Student: A phenylalanine sits exposed on a strand of my target, a DUF930 domain-containing protein from Acetobacteraceae. How does this minibinder meet it?

Target: MKIDDYLLAGSFLLCLALSGTANAGAHKETGLSPAEQKLISRQIASIRDPEERNAVATQGTAWLMTTYLCQSAARRALVRLGSSSSRFFLQDDKPESQRVINASLIQGRGQYQTKTNPIEWVTFTWECHLDPSTGKVRKFDVKTKNPVRTFP

Starting binder: RLRLFFRLDGYTVEIIEVDPDDDGGDRRFFVFFRNDDDDDGDRFRSFTLFFDDDDADDEEIEEELRDFARHLLDLLDDLDDDD

The two are predicted to dock like this:
Amino acid sequence: MKIDDYLLAGSFLLCLALSGTANAGAHKETGLSPAEQKLISRQIASIRDPEERNAVATQGTAWLMTTYLCQSAARRALVRLGSSSSRFFLQDDKPESQRVINASLIQGRGQYQTKTNPIEWVTFTWECHLDPSTGKVRKFDVKTKNPVRTFP
Amino acid sequence: RLRLFFRLDGYTVEIIEVDPDDDGGDRRFFVFFRNDDDDDGDRFRSFTLFFDDDDADDEEIEEELRDFARHLLDLLDDLDDDD
Repeated sequence: MKIDDYLLAGSFLLCLALSGTANAGAHKETGLSPAEQKLISRQIASIRDPEERNAVATQGTAWLMTTYLCQSAARRALVRLGSSSSRFFLQDDKPESQRVINASLIQGRGQYQTKTNPIEWVTFTWECHLDPSTGKVRKFDVKTKNPVRTFP
Repeated sequence: RLRLFFRLDGYTVEIIEVDPDDDGGDRRFFVFFRNDDDDDGDRFRSFTLFFDDDDADDEEIEEELRDFARHLLDLLDDLDDDD
């Protein structure tokens, strides 16, 4: 178990169970703002399934910000680029695939699936621009290495 | 809620269906790979499937998820060069 993953999980649970102090279990000296940490913590606290909760508790900051702050904005951005596919993911295969620049900016790579035959996965790069005071996405930019293809 | 657990090319794969962050009817899945060697092999991915309401049944989705796991495994083996 990685030290960061253990500390994140332990701090969250202890904060909920023991003291209720707002800053004890959620405070981390990373690129996260307090508002961003609060949103992520609320999402994690709402997980009912113990296996899902345990799996999330072992994830690093980049994955948590990508998954709980940015991912829903990615769908809208892909639709605006003309993607007809409802299947996508933001990559987490290596550290540079999700890079926390600061509390206002995360950069990464992702793929969406075409509705062609055969099915293809199209790679893209993305930038998630956050408002650190609220934790909400200001904009989500997508760029493809290859030209975006329009599919029926 | 779907859960899949199977072996693929030296990895143990677990796929769990999770709640979406809004109630838009989309289905969302987390896919986890555990390397059987288990030294630095804890890799986790999230995969979001967006279905326009009720089109695929669970059997079709399970087959898609297995195909997706093979795709993700190619990413784990692929070295990306930062030029």

Tutor: The binder's first helix covers that residue, Phe89, while its fourth strand pairs with the target's sheet. All structures and binding effects here are computed, not measured.

Student: Each trial mutates the best binder so far, the parent sequence. Would Val18→Asn, Phe30→Glu and Leu49→Glu leave binding unchanged?

Tutor: No, predicted binding falls. Glu49 gains a salt bridge to target Arg87, but position 30 trades packing on target Val56, Trp63 and Thr67 for likely repulsion from Glu52.

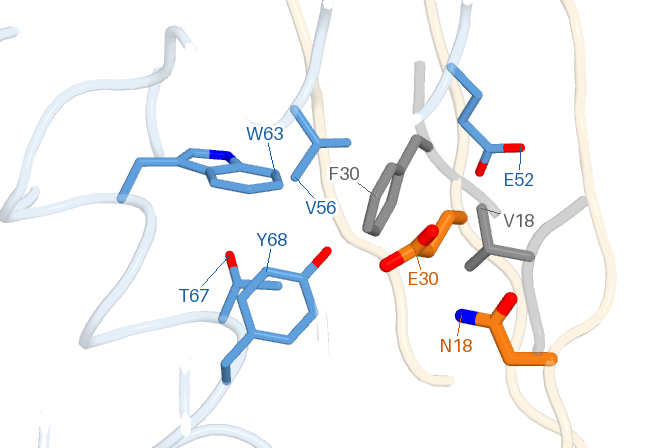
Phe30→Glu and Val18→Asn near target Glu52 and Trp63, with old side chains gray, new ones orange and target residues blue. Here and below, any dashes link polar atoms that lie close in one sampled model; the text counts only contacts that most of the models share.

Student: What comes of Phe44→Ala, Arg45→Ser and Leu75→Ile?

Tutor: A predicted reduction. The smaller residues at 44 and 45 give up packing on target Gln59 and a salt bridge to Asp92.

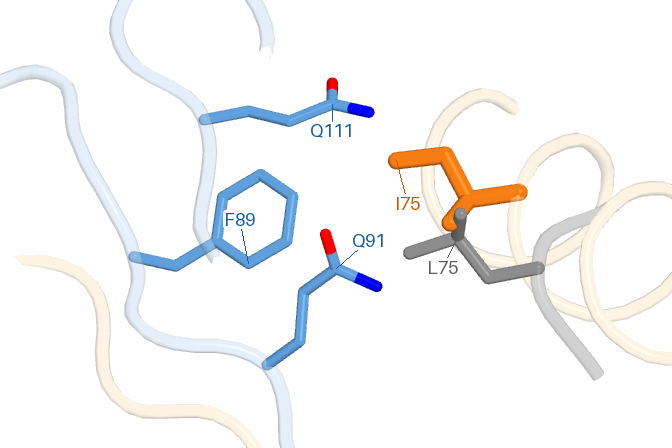
Leu75→Ile beside target Phe89, Gln91 and Gln111.

Student: Do Asp21→Leu and Phe50→His help or hurt?

Tutor: They help in the model, becoming part of the parent sequence. Loop residue Leu21 packs on target Tyr68 and Gln71. His50 hydrogen-bonds to Gln71, which phenylalanine's ring cannot do, and its backbone pairs with target Phe88 instead of Ser86.

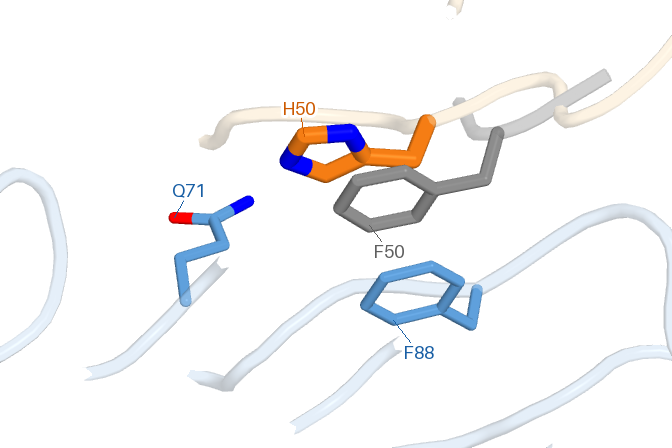
Phe50→His near target Gln71 and Phe88, with the old binder laid onto the new pose.

Student: Would binding hold with Asp23→Gln, Phe30→Met and Phe47→Trp?

Tutor: Yes, roughly, by prediction. A salt bridge to target Arg75 goes, but Met30 and Trp47 still cover target Trp63 and Phe89, respectively. The parent sequence stays.

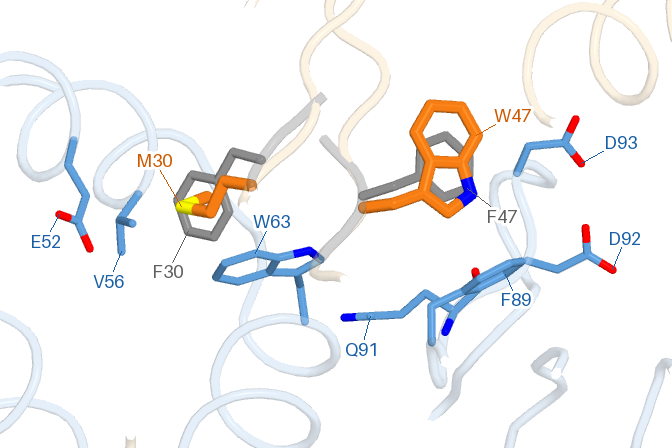
Phe47→Trp and Phe30→Met near target Phe89 and Trp63.

Student: What follows from Ile16→Met, Val18→Tyr and Phe47→Lys?

Tutor: Weaker predicted binding, although Lys47 forms a salt bridge with target Asp92. Tyr18 loses valine's packing on target Glu52, which Met16 now touches instead of Glu51.

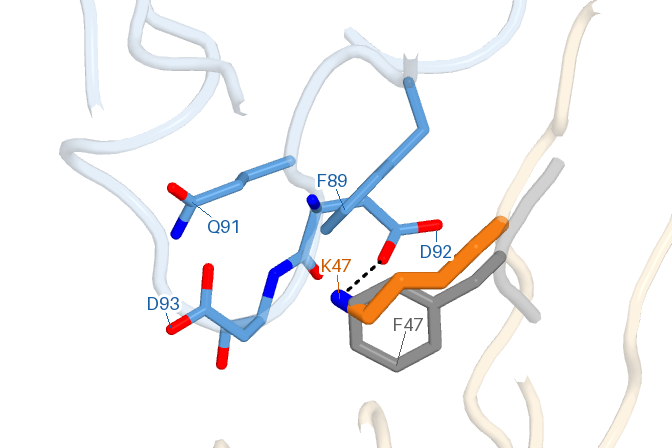
Phe47→Lys near target Phe89 and Asp92.

Student: Do Arg3→Lys, Asp22→Leu and Phe32→Tyr improve or spoil things?

Tutor: Neither, computationally, so none is kept. Leu22 packs on target Gln43 and Ser46, perhaps offsetting position 3's lost salt bridge to target Glu51.

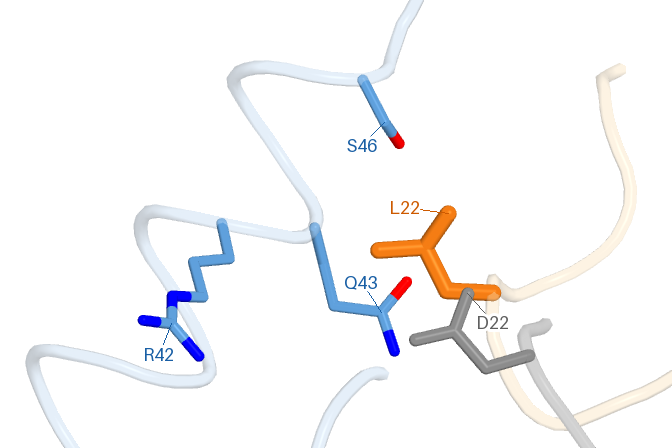
Asp22→Leu beside target Gln43 and Ser46.

Student: With Arg3→Tyr, Arg45→Pro and Glu64→Gln, would binding stay level?

Tutor: No, the prediction drops sharply. Salt bridges to target Glu51 and Arg87 vanish, and proline cannot supply arginine's hydrogen bonds to the backbone of target Asp92 and Asp93.

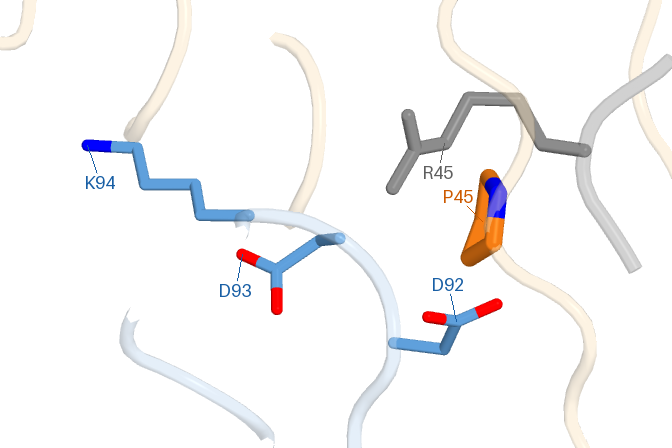
Arg45→Pro near target Asp92 and Asp93.

Student: What results from Ser46→Phe, Phe47→Leu and Leu76→Lys?

Tutor: No meaningful predicted shift, so the parent sequence stands. Phe46 adds packing on target Gln59 and Trp63, and Leu47 retains Phe89, while positions 47 and 76 lose target Asp93.

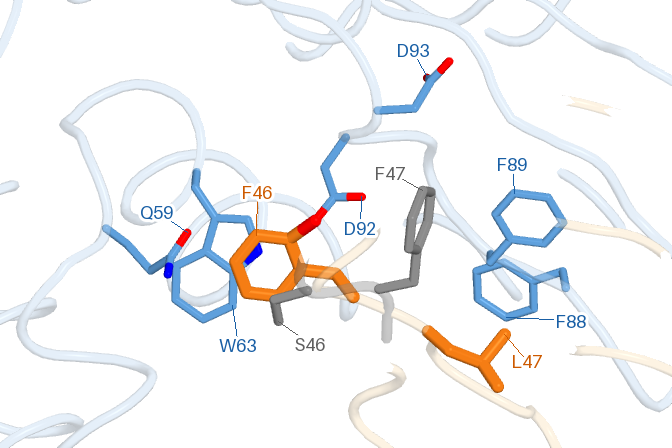
Ser46→Phe and Phe47→Leu near target Trp63 and Phe89.

Student: Are Ser46→Gly, Thr48→Pro and Leu79→Ala helpful or harmful?

Tutor: Helpful, the model says, and all carry forward. Gly46's backbone hydrogen-bonds to target Trp63 and Asp92. Pro48 packs on target Thr67, Gln71 and Leu90, pairing with Leu90's backbone. These compact residues may seat the fourth strand more closely, though Ala79 also gains target Asp93.

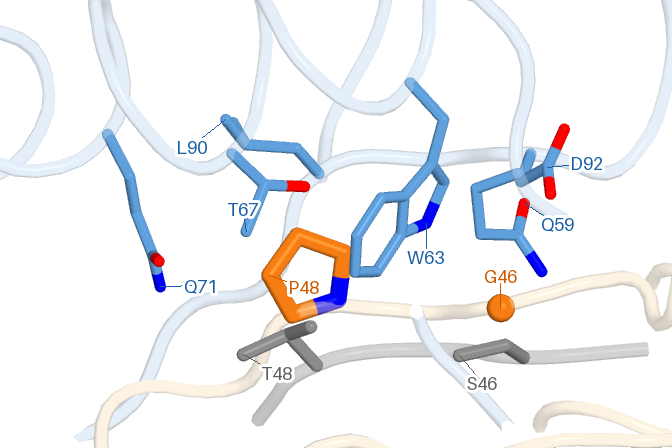
Thr48→Pro and Ser46→Gly near target Trp63, Leu90 and Asp92.

Student: Would Arg3→Lys, Arg45→Ser and Leu75→Phe preserve binding?

Tutor: No, it is predicted to weaken. Lys3 makes a salt bridge to target Glu51, but Ser45 only grazes the target's Asp92 loop, and the binder shifts.

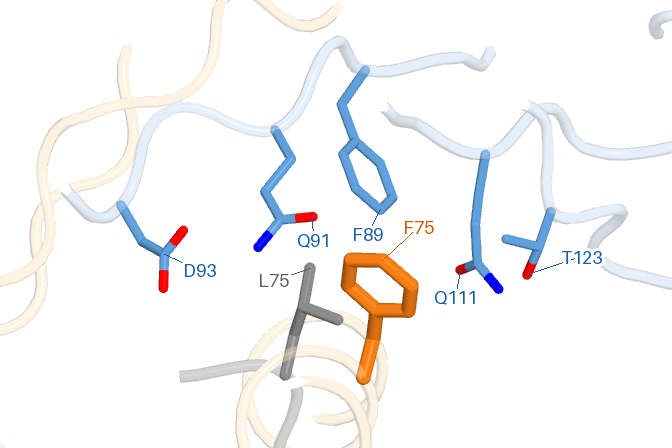
Leu75→Phe near target Phe89, Gln91 and Gln111.

Student: What is the effect of Glu64→Tyr and Leu75→Gln?

Tutor: A computed reduction. Both form hydrogen bonds, which apparently cannot replace Glu64's salt bridge to target Arg87 and Leu75's hydrophobic cover over target Phe89.

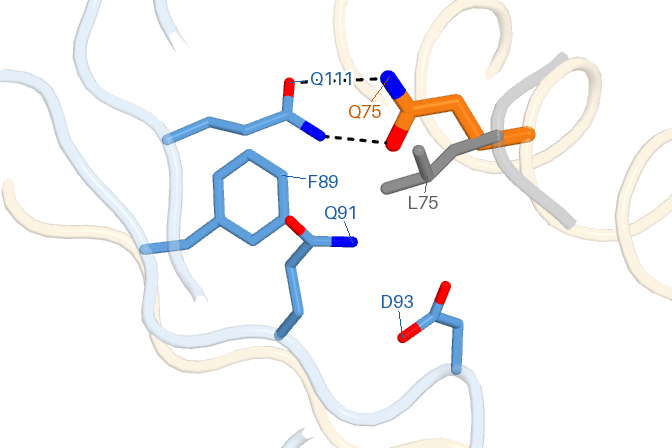
Leu75→Gln near target Phe89 and Gln111.

Student: Do Phe47→Tyr and Asp81→Trp strengthen or weaken binding?

Tutor: They weaken it in the model. The binder repositions, with Tyr47 leaving target Phe89 to hydrogen-bond with Trp63 and Thr67. Position 81 makes no lasting contact either way, so the added hydroxyl is the likelier cause.

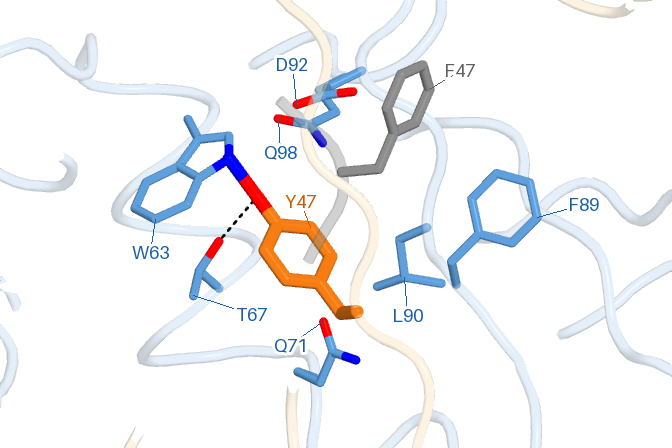
Phe47→Tyr near target Trp63, Thr67 and Phe89, with the old binder laid onto the new pose.

Student: Would binding be the same with Leu21→Pro, Arg43→Gln and His50→Phe?

Tutor: No, it is predicted to be far weaker. Pro21 loses the packing along target Gln71, Ser72 and Arg75, Gln43 lacks arginine's salt bridge to Asp92, and Phe50 drops a hydrogen bond to Arg75.

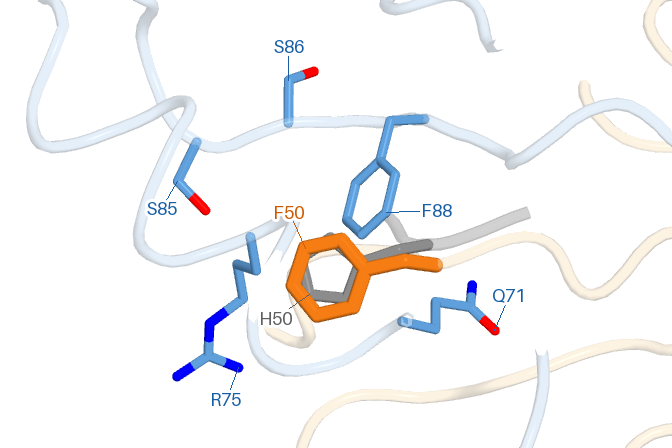
His50→Phe beside target Arg75 and Phe88.

Student: What happens with Phe30→Tyr, His71→Leu and Leu76→Glu?

Tutor: A large predicted loss. As the binder moves, Tyr30 leaves target Thr67 and Tyr68. Leu71 still covers target Phe89 and Trp121 but cannot hydrogen-bond to Gln111, and Glu76 loses target Asp93.

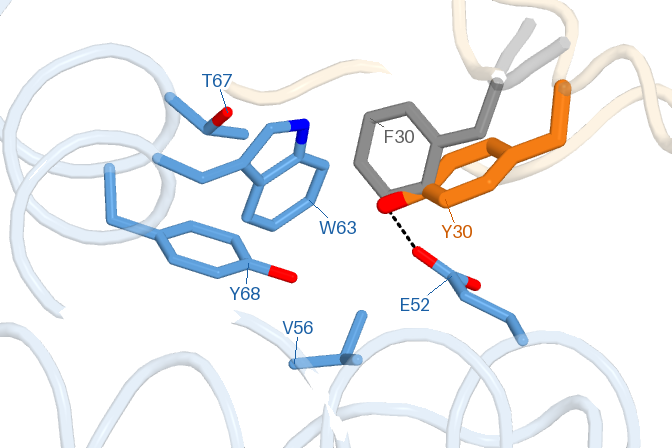
Phe30→Tyr near target Trp63, Thr67 and Tyr68.

Student: Do Asp26→Val and Phe30→Ile aid or impair binding?

Tutor: They impair it severely, by prediction. Val26 forfeits a salt bridge to target Arg75. Ile30 keeps target Trp63 but loses Val56, Thr67 and Tyr68, probably for lack of reach.

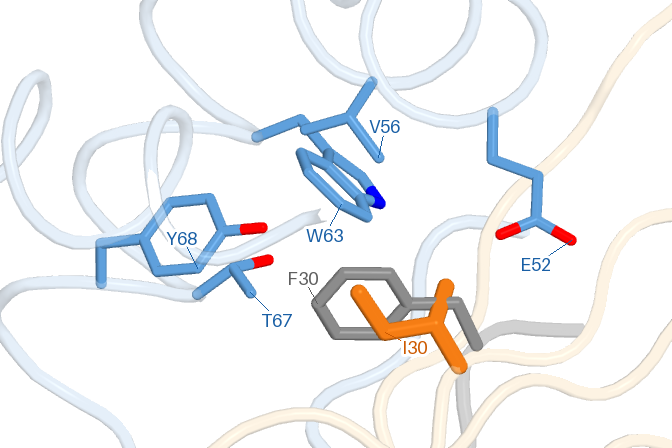
Phe30→Ile near target Val56, Trp63 and Tyr68.

Student: Would Arg3→Lys, Ile16→Phe and Asp78→Glu leave binding as it is?

Tutor: No, predicted binding rises, giving a new parent sequence. Lys3 forms salt bridges with target Asp49 and Glu51, while Phe16's broad ring lies across both and Glu52. Glu78 has no stable contact. Lys3 brought no gain in earlier combinations, so Phe16 may matter, but no trial separates them.

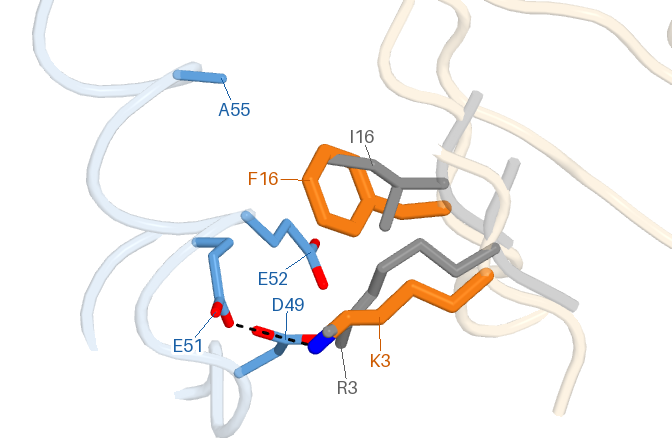
Ile16→Phe and Arg3→Lys beside target Asp49, Glu51 and Glu52.

Student: What is the outcome of Pro20→Asp, Phe68→Leu and Leu76→Val?

Tutor: A steep predicted decline. Val76 loses target Asp93, and the binder shifts. Leu68 still touches target Phe89 and Trp121, so contacts explain little, though aromatic packing may matter.

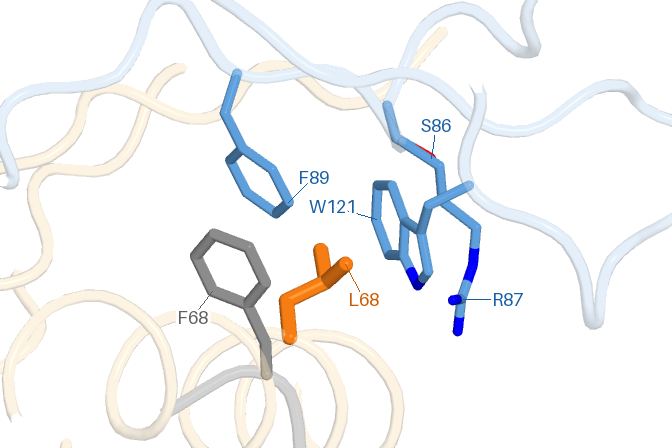
Phe68→Leu near target Phe89 and Trp121.

Student: Do Phe16→Asn, His71→Val and Leu75→Arg improve or spoil binding?

Tutor: They spoil it badly in the prediction, which yields no reliable arrangement to read contacts from. Plausibly, removing Phe16's ring while disturbing the cover over target Phe89 undermines two patches at once.

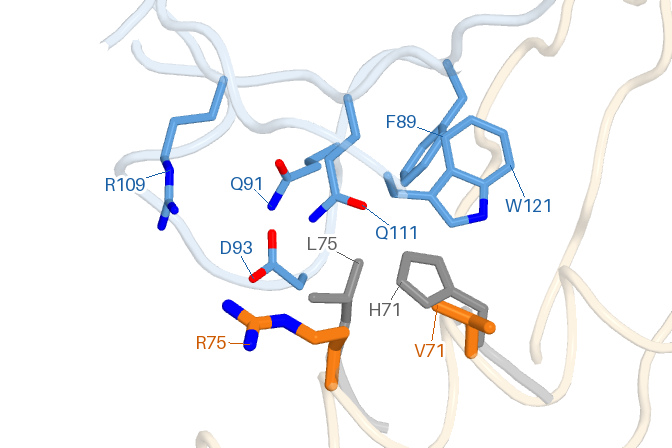
Leu75→Arg and His71→Val near target Phe89 and Trp121, with the variant laid onto the earlier pose.

Student: Would binding hold steady with Asp19→Glu, Leu49→His and Phe51→Tyr?

Tutor: No, the model has it falling. Position 49 moves from target Phe89 to Arg87, perhaps sacrificing useful hydrophobic contact. The other two mutations leave their contacts unchanged.

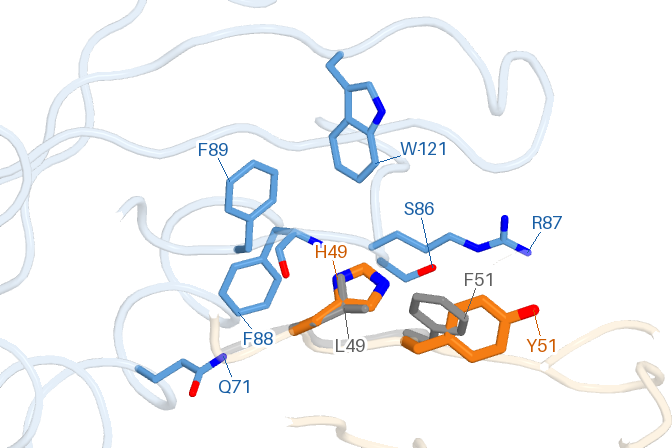
Leu49→His and Phe51→Tyr near target Arg87 and Phe89.

Student: Which design is best overall?

Tutor: The parent sequence that gained Phe16, with a confidently modelled interface and far better predicted binding than the start: RLKLFFRLDGYTVEIFEVDPLDDGGDRRFFVFFRNDDDDDGDRFRGFPLHFDDDDADDEEIEEELRDFARHLLDLLDEADDDD

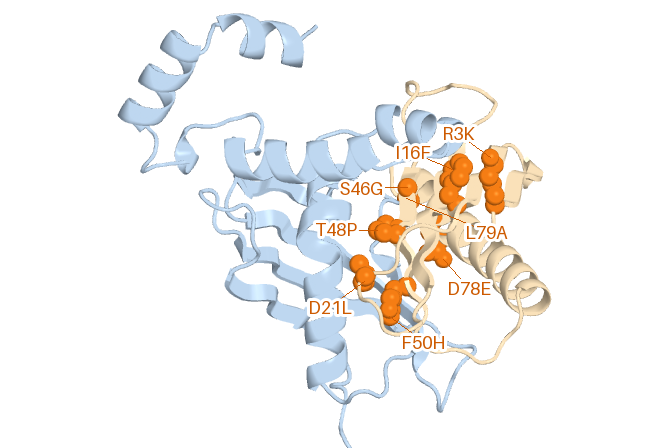
The final complex, target pale blue and binder pale orange, with side chains changed from the start as orange spheres.

Student: What does this target want from a binder?

Tutor: Mutations came in groups, so individual preferences are inferences. The predictions favor surrounding target Phe89 and Trp121 with binder Phe47, Leu49, Phe68, His71 and Leu75, with histidine also bonding to target Gln111. They favor compact Gly46 and Pro48 in the pairing strand, His50 and Leu21 near target Gln71 and Arg75, and Phe30 against target Trp63.

Around the edges, they favor Lys3 and Phe16 at the target's Asp49 and Glu51, arginines at 43 and 45 by its Asp92 loop, and acidic residues facing its Arg75 and Arg87.

Methionine at 30 and leucine or tryptophan at 47 appear tolerable. Avoid polar replacements at 30, 47 and 49, giving up Arg45 or Glu64, and replacing His71 or Leu75, since every trial that did so lowered predicted binding.